Biochemist: A lone phenylalanine is the only aromatic residue in this site on the YlxR domain-containing protein from Segniliparus rotundus.

The target is: MNSRFFDRPGPSAPHVPIRTCVGCRQRMPASALLRTAIVRQEASEVLVLDFSRRLGGRGAWVCPKSACVLAAGRKKAFARALRHPGTVDCSAVLDEVAAIEEQTK

The starting nanobody, numbered sequentially along its chain, is: QVQLVESGGGSVQAGGSLRLSCAASGSTSGIVQMAWFRQAPGKGREGVAVIVVIELYGDAVKGRFTISQDNAKNTLYLQMNSLKPEDTAMYYCAARPPGIPSTNFLNPSAYAYWGQGTQVTVSS

Structure prediction before any mutation:
């Protein structure tokens, strides 16, 4: 408001991170999105869901909707967002997201 | 190399409340998910609560239990309200690494790391 009062409001709330879904490109709070990341498994690199958000490295964010995972796969948006050189197989993520979608209705 | 330690269990009368905590330590950067399970005497482990995008609950506890987490403290919480004698069980914290995709997030076979459990006893 103005500084002529004795009180100045501090920050009213912590900043809520806004992320863009790599499938539909909508911006929303990170709390509404799933984080994906690349991990190394058995001499290959695999796209996984990072529910605890503890995995290091770059993240790519996606709505918990199969349509958004499919769109991101078709557009190669996971590879682009993660700066991964090559094809990113999203089939395991798609299966998990489909299960989330079914269980949260 | 992940250690999970539950606390907050105890005895309470029906209708009461308890808050469980699970502190994670060790190589926690390799965990993608944590969840609460329970096991009553003579029964298998039953999924209680997990956070995906939102919280998922076992049918028996929906509306009464609330899962939450504090990532700065590597701690998972379970607020248990309106407790019933049927809630009497050993409560376990569990965690899974990234290598095993799961389509049932309350299935104990998806989880590789387990705490020793904390007993909850609800009397009539």
């Amino acid at each position: 408001m103005n500084s002529r009062f004795f009180d100045r409001p501090g920050p009213s709330a912590p900043h809520v991170p806004i992320r863009t879904c790599v499938g539909c490109r909508q911006r929303m709070p990170a709390s509404a999105l799933l984080r994906t990341a690349i991990v190394r498994q058995e001499a290959s690199e695999v796209l996984v869901l990072d529910f605890s958000r503890r995995l290091g490295g770059r993240g790519a964010w996606v709505c918990p909707k199969s349509a958004c995972v499919l769109a991101a796969g078709r557009k190669k948006a996971f590879a682009r967002a993660l700066r991964h050189p090559g094809t990113v197989d999203c089939s395991a993520v798609l299966d998990e997201v489909a299960a989330i979608e079914e269980q949260t209705k | 190399q992940v250690q999970l330690v539950e606390s907050g269990g105890g005895s309470v009368q029906a209708g009461g409340s308890l808050r469980l905590s699970c502190a994670a330590s060790g190589s926690t950067s390799g965990i993608v998910q944590m969840a609460w399970f329970r096991q009553a005497p003579g029964k298998g482990r039953e999924g209680v609560a997990v956070i995906v995008v939102i919280e998922l609950y076992g049918d028996a506890v929906k509306g009464r239990f609330t899962i939450s987490q504090d990532n700065a403290k590597n701690t998972l919480y379970l607020q248990m309200n309106s407790l019933k004698p049927e809630d009497t069980a050993m409560y376990y914290c569990a965690a899974r690494p990234p290598g095993i995709p799961s389509t049932n997030f309350l299935n104990p076979s998806a989880y590789a790391y387990w705490g020793q459990g904390t007993q909850v006893t609800v009397s009539s």

How do they meet?

Structural biologist: That phenylalanine, target F51, lies against the binder's Q33, V52 and F105. CDR1 follows the loop carrying it, while CDR3 reaches the target helix bearing D95 and E96. Every structure and binding effect here is computed, not measured.

Biochemist: What comes of T to I at position 103, in CDR3?

Structural biologist: It is predicted to be tolerated, with no gain, so the starting design remains the current lead. Both side chains rest on target D95 and A99, and the backbone hydrogen bond to target Q103 persists. The threonine hydroxyl appears dispensable.

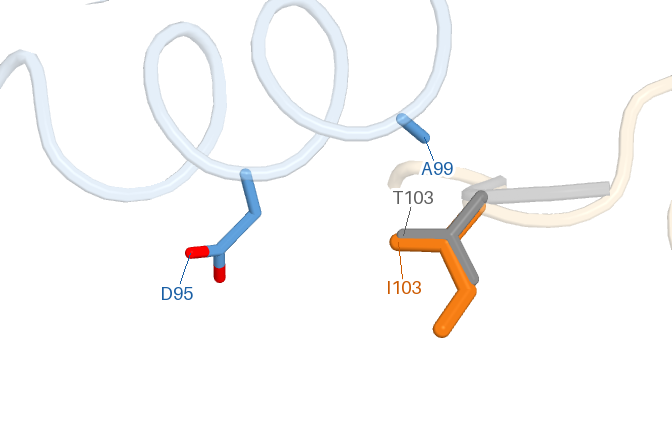
T to I at position 103, with the old side chain gray, the new one orange, and target D95 and A99 blue. The close-ups each come from a single predicted structure, whose polar contacts are dashed; the text goes by what most predictions agree on, which may be fewer bonds.

Biochemist: And R to I at position 96, also in CDR3?

Structural biologist: The calculation strongly disfavors it. Binder R96 forms a salt bridge with target E96, which uncharged isoleucine cannot replace, and the nanobody can no longer be placed reliably.

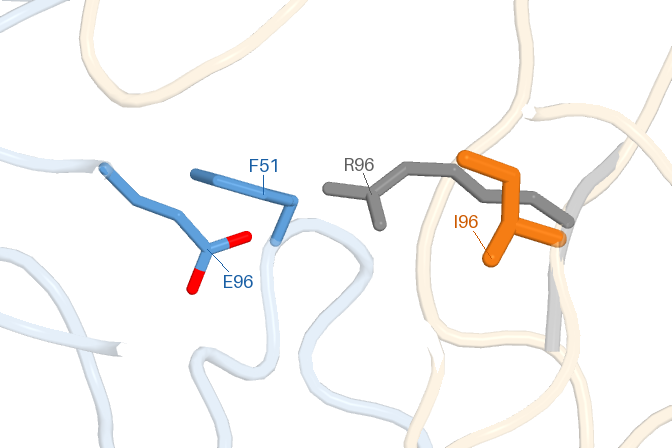
R to I at position 96, near target F51 and E96.

Biochemist: How about I to N at position 31 in CDR1, with S to F at position 102 in CDR3?

Structural biologist: The pair is predicted to be very damaging. Binder I31 originally grazes target D50, S52 and R54, and binder S102 makes a backbone hydrogen bond to target E96. No dependable arrangement emerges afterward, and either mutation could be responsible.

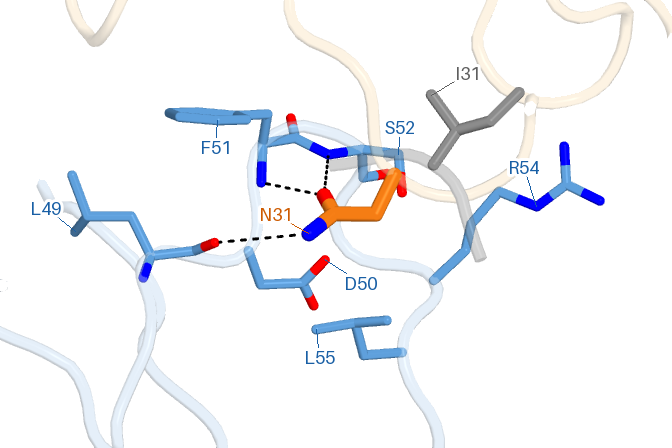
I to N at position 31, beside target D50, S52 and R54.

Biochemist: Suppose CDR1 takes S to F at position 29 and I to Y at position 31.

Structural biologist: The modelled interface deteriorates. Y31 settles against target L55, but F29 loses the serine's faint contact with target R54 and L55. Binder V32 also loses its packing on target D50 and its backbone pairing with target F51 and S52, suggesting that the added bulk displaces the loop.

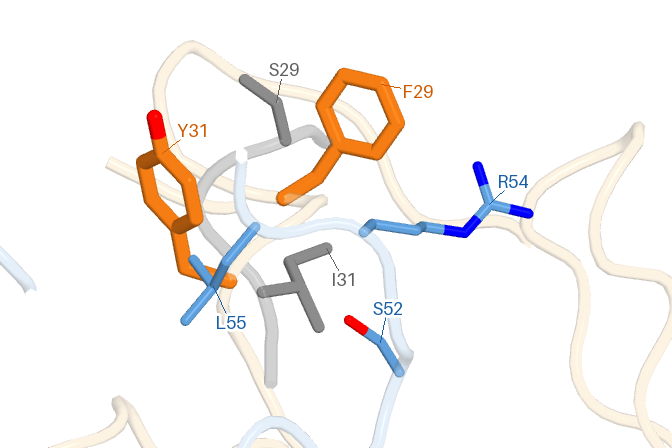
S to F at position 29 and I to Y at position 31, with target S52, R54 and L55.

Biochemist: What if I to Y at position 31 comes with R to N at position 96?

Structural biologist: That design is heavily disfavored. It has no trustworthy placement, so the new contacts are unknown. Asparagine is short and neutral, making loss of the salt bridge to target E96 a plausible cause, though the tyrosine may contribute.

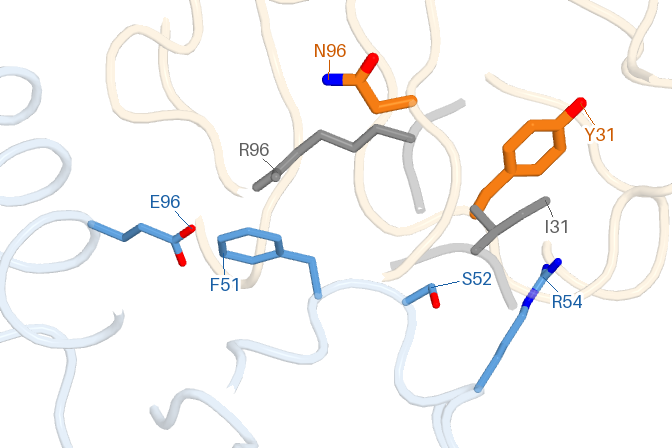
I to Y at position 31 and R to N at position 96, with target F51, S52, R54 and E96.

Biochemist: Take L to K at position 56 in CDR2, plus S to L at position 102.

Structural biologist: Together they are predicted to be damaging. Binder L56 only brushes target Q103 and T104, whereas lysine hydrogen-bonds to that glutamine, and L102 keeps the backbone bond to target E96. However, binder I54 comes off target T104 and binder T103 off target D95, which may outweigh the new bond.

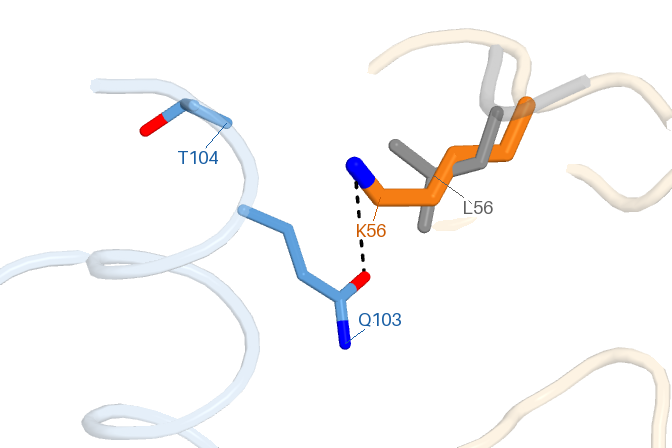
L to K at position 56, next to target Q103 and T104.

Biochemist: And R to L at position 96, alone?

Structural biologist: The modelled interface deteriorates sharply. Leucine finds no lasting partner in place of the salt bridge to target E96, and binder P98 slips off target V48. Since isoleucine and leucine both fare badly, hydrophobic bulk seems no substitute for arginine's charge and reach.

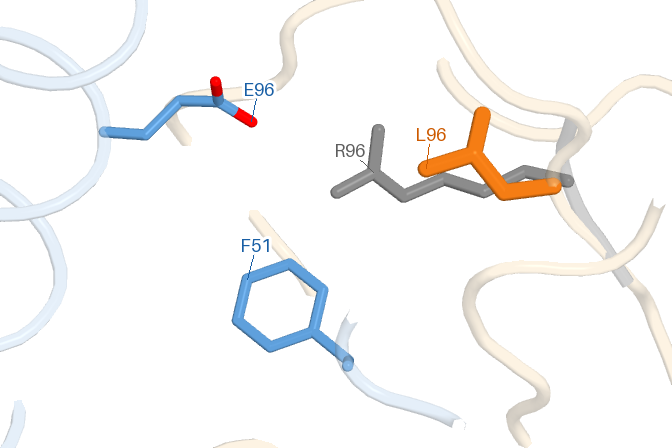
R to L at position 96, with target F51 and E96.

Biochemist: What does S to N at position 29 do?

Structural biologist: It is predicted to be advantageous, and this design becomes the current lead. Asparagine, like serine, is polar and merely skims target R54 and L55, so the contacts do not explain the gain.

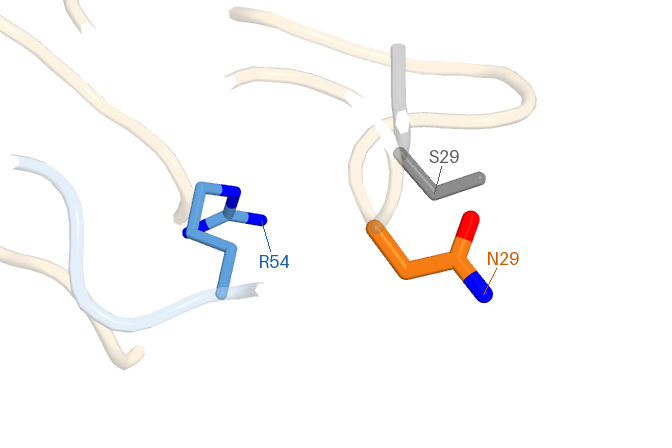
S to N at position 29, near target R54.

Biochemist: On that background, what about G to S at position 99 and P to L at position 101, both in CDR3?

Structural biologist: The modelled interface improves, and both join N29 in the current lead. Binder position 99 stays in marginal contact with target Q41. Proline lies against target A92 and E96, while leucine keeps only A92. Replacing glycine and proline may alter the loop's preferred shape, but neither mutation can be credited alone.

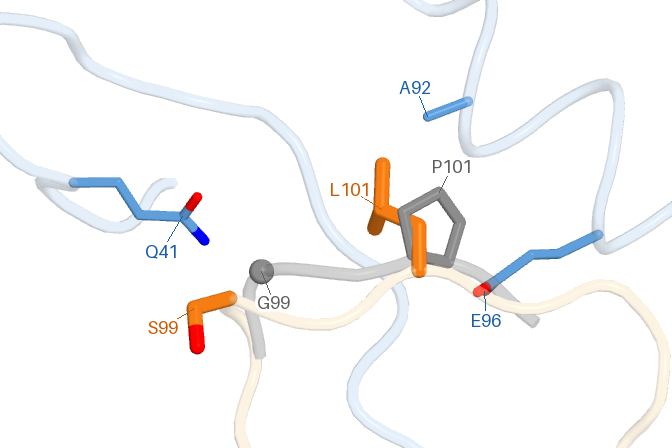
G to S at position 99 and P to L at position 101, with target Q41, A92 and E96.

Biochemist: Then L to R at position 101, with S to A at position 102?

Structural biologist: The calculation favors the pair, so the current lead takes both. Where leucine meets only target A92, arginine also lies along target D95 and E96 and forms a salt bridge with D95. Binder A102 retains the backbone bond to target E96. Binder N104 and F105 gain hydrogen bonds to target Q103, while binder T103 leaves target D95 and A99. A long, positive side chain plausibly suits this acidic helix face, although alanine's share is unresolved.

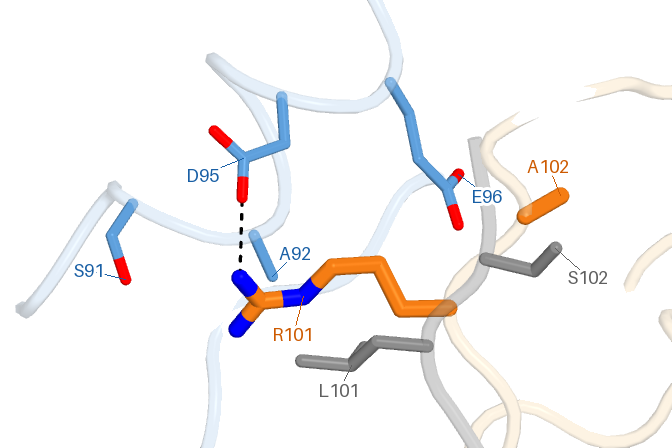
L to R at position 101 and S to A at position 102, against target S91, A92, D95 and E96.

Biochemist: How does I to M at position 54, in CDR2, fare?

Structural biologist: It is predicted to be neutral, leaving the current lead unchanged. Either hydrophobic side chain covers target T104. A backbone hydrogen bond that the current lead makes between framework N71 and target R54 disappears without evident cost.

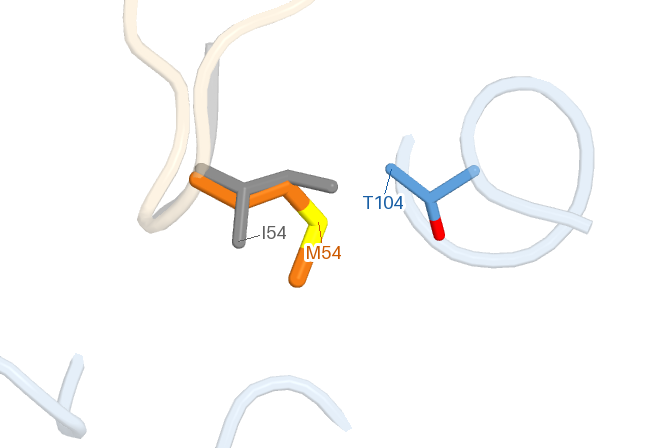
I to M at position 54, beside target T104.

Biochemist: And A to I at position 102?

Structural biologist: This one is disfavored by the calculation. Isoleucine keeps the backbone bond to target E96 and adds packing there, but binder R101 loses its own packing on that glutamate, and the binder's N71 bond goes too. The branched side chain may crowd its neighbor.

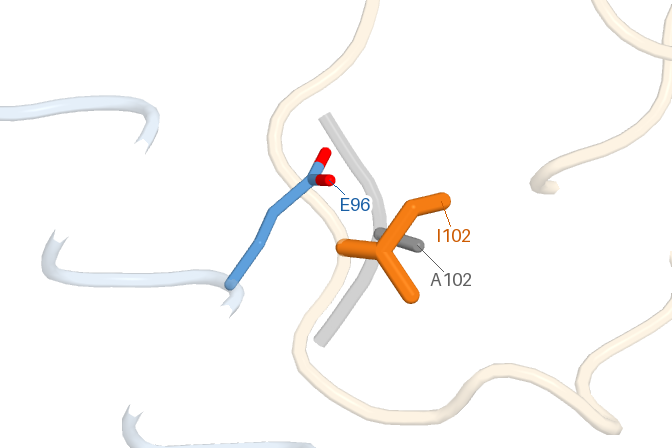
A to I at position 102, beside target E96.

Biochemist: Consider Q to V at position 33 in CDR1, with P to M at position 98 in CDR3.

Structural biologist: They are predicted to be severely damaging. In the current lead, Q33 rests on target F51 and has a backbone hydrogen bond with target S52, while P98 sits on target V39 and V48 and bonds through its backbone to target Q41. With both changed, no convincing complex emerges, and their effects cannot be separated.

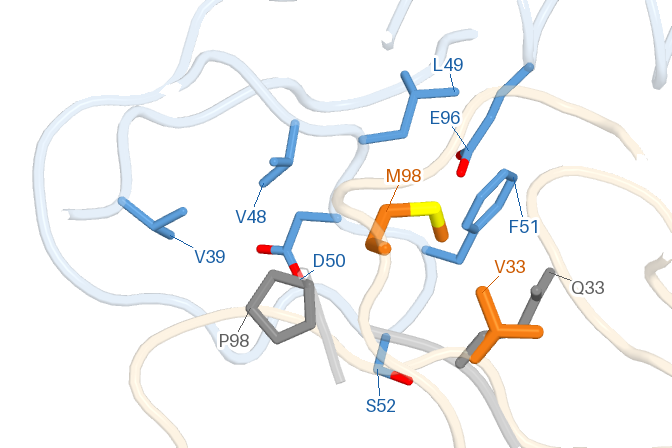
Q to V at position 33 and P to M at position 98, overlaid on the earlier design's pose, with target V39, V48, F51 and S52.

Biochemist: What about L to F at position 56?

Structural biologist: The modelled interface deteriorates. Leucine by now sits against target Q103 and T104, as does phenylalanine. Yet binder N104 loses its bond to target Q103, binder F105 leaves target A99, and the binder's N71 bond is lost. The larger ring perhaps nudges CDR3 away from the helix.

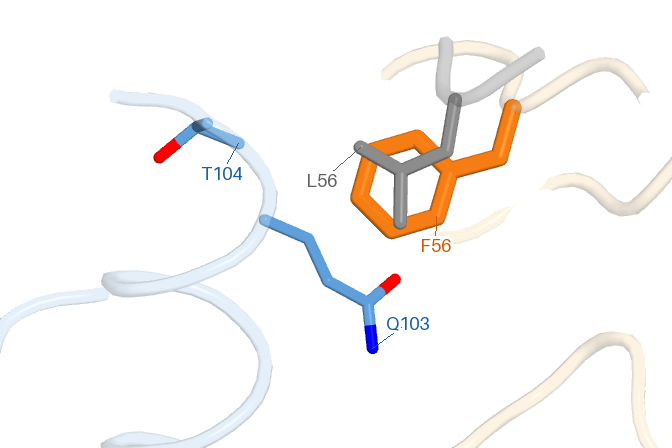
L to F at position 56, with target Q103 and T104.

Biochemist: And Q to V at position 33 combined with R to W at position 101?

Structural biologist: The calculation strongly disfavors this design. Its position on the target is uncertain. Tryptophan cannot reproduce the salt bridge to target D95, and valine may fit target F51 less well than glutamine. Both designs containing V33 do poorly, but neither isolates it.

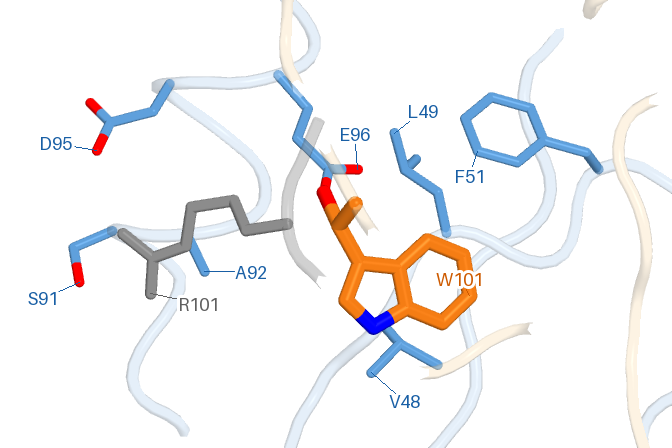
R to W at position 101, with target residues including A92, D95 and E96.

Biochemist: What follows from T to I at position 28 in CDR1, with R to P at position 101?

Structural biologist: The combination is predicted to be damaging. Binder position 28 hardly reaches target R54 either way. Proline only grazes target E96, giving up arginine's packing and its salt bridge to target D95, and the binder's N71 bond also goes. Losing arginine is the likelier cause, though that is an inference.

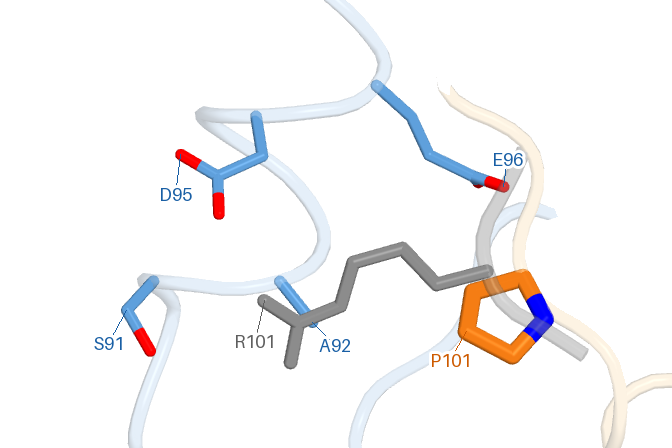
R to P at position 101, near target S91, A92, D95 and E96.

Biochemist: How about L to F at position 106, in CDR3?

Structural biologist: The calculation disfavors it. Leucine lightly touches target Q103, while phenylalanine has no consistent contact. Binder T103 regains packing on target D95 as binder R101 loses it, and the backbone bonds from binder A102 and N71 vanish. The effect looks indirect, perhaps through loop shape.

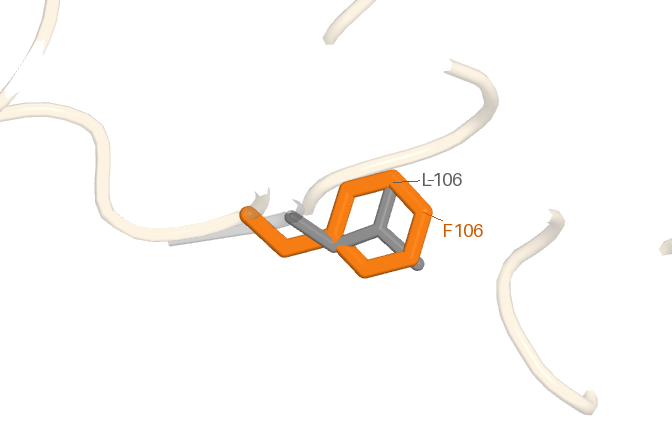
L to F at position 106, with no target residue close enough to draw.

Biochemist: And P to R at position 98?

Structural biologist: The modelled interface deteriorates greatly. Arginine keeps contact with target V39 but loses target V48 and the backbone bond to target Q41. Binder Q33 also loses its bond to target S52, and binder R101 and F105 stop packing on target D95 and E96, respectively. Compact, rigid proline probably both fits the valines and braces CDR3.

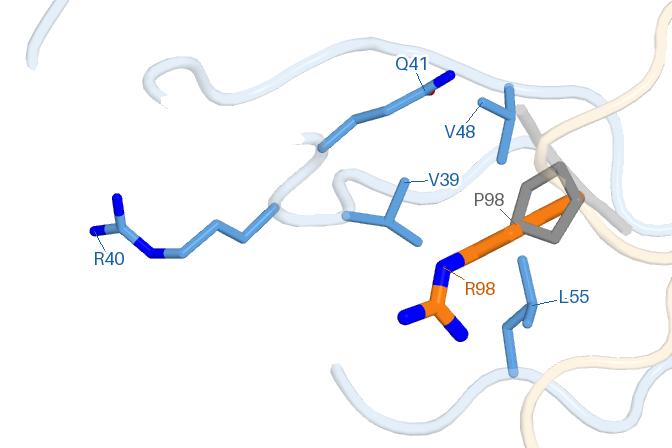
P to R at position 98, with target residues including V39, Q41 and V48.

Biochemist: Which design comes out best overall?

Structural biologist: The one carrying S to N at position 29, G to S at position 99, P to R at position 101 and S to A at position 102. The calculation favors it greatly over the start, and its interface is predicted with confidence.

Its sequence is: QVQLVESGGGSVQAGGSLRLSCAASGSTNGIVQMAWFRQAPGKGREGVAVIVVIELYGDAVKGRFTISQDNAKNTLYLQMNSLKPEDTAMYYCAARPPSIRATNFLNPSAYAYWGQGTQVTVSS

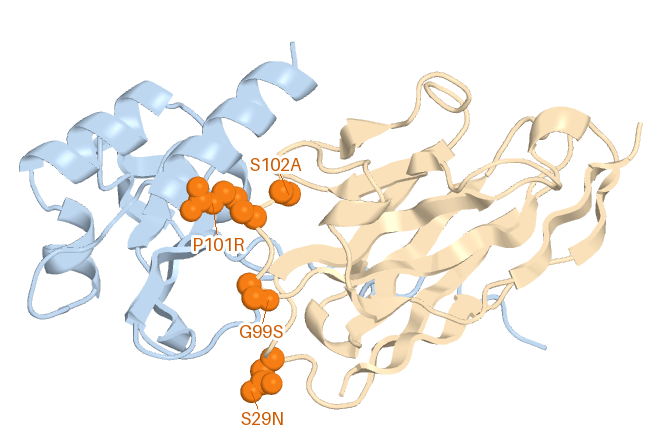
The whole final complex, with the target pale blue, the binder pale orange, and side chains that differ from the start as orange spheres.

Biochemist: So what does this target want from a binder?

Structural biologist: The predictions favor arginines at binder positions 96 and 101, paired with target E96 and D95, and proline at 98 against target V39 and V48. They favor keeping binder Q33, V52 and F105 around target F51, with the backbone of binder V32 bonded along that loop. Elsewhere on the binder, they prefer asparagine at 29, a small residue at 102, and leucine over phenylalanine at 56 and 106, while methionine at 54 and isoleucine at 103 are tolerated. They argue against removing either arginine or adding bulk at the interface's edges, where a new contact can come at the cost of established ones.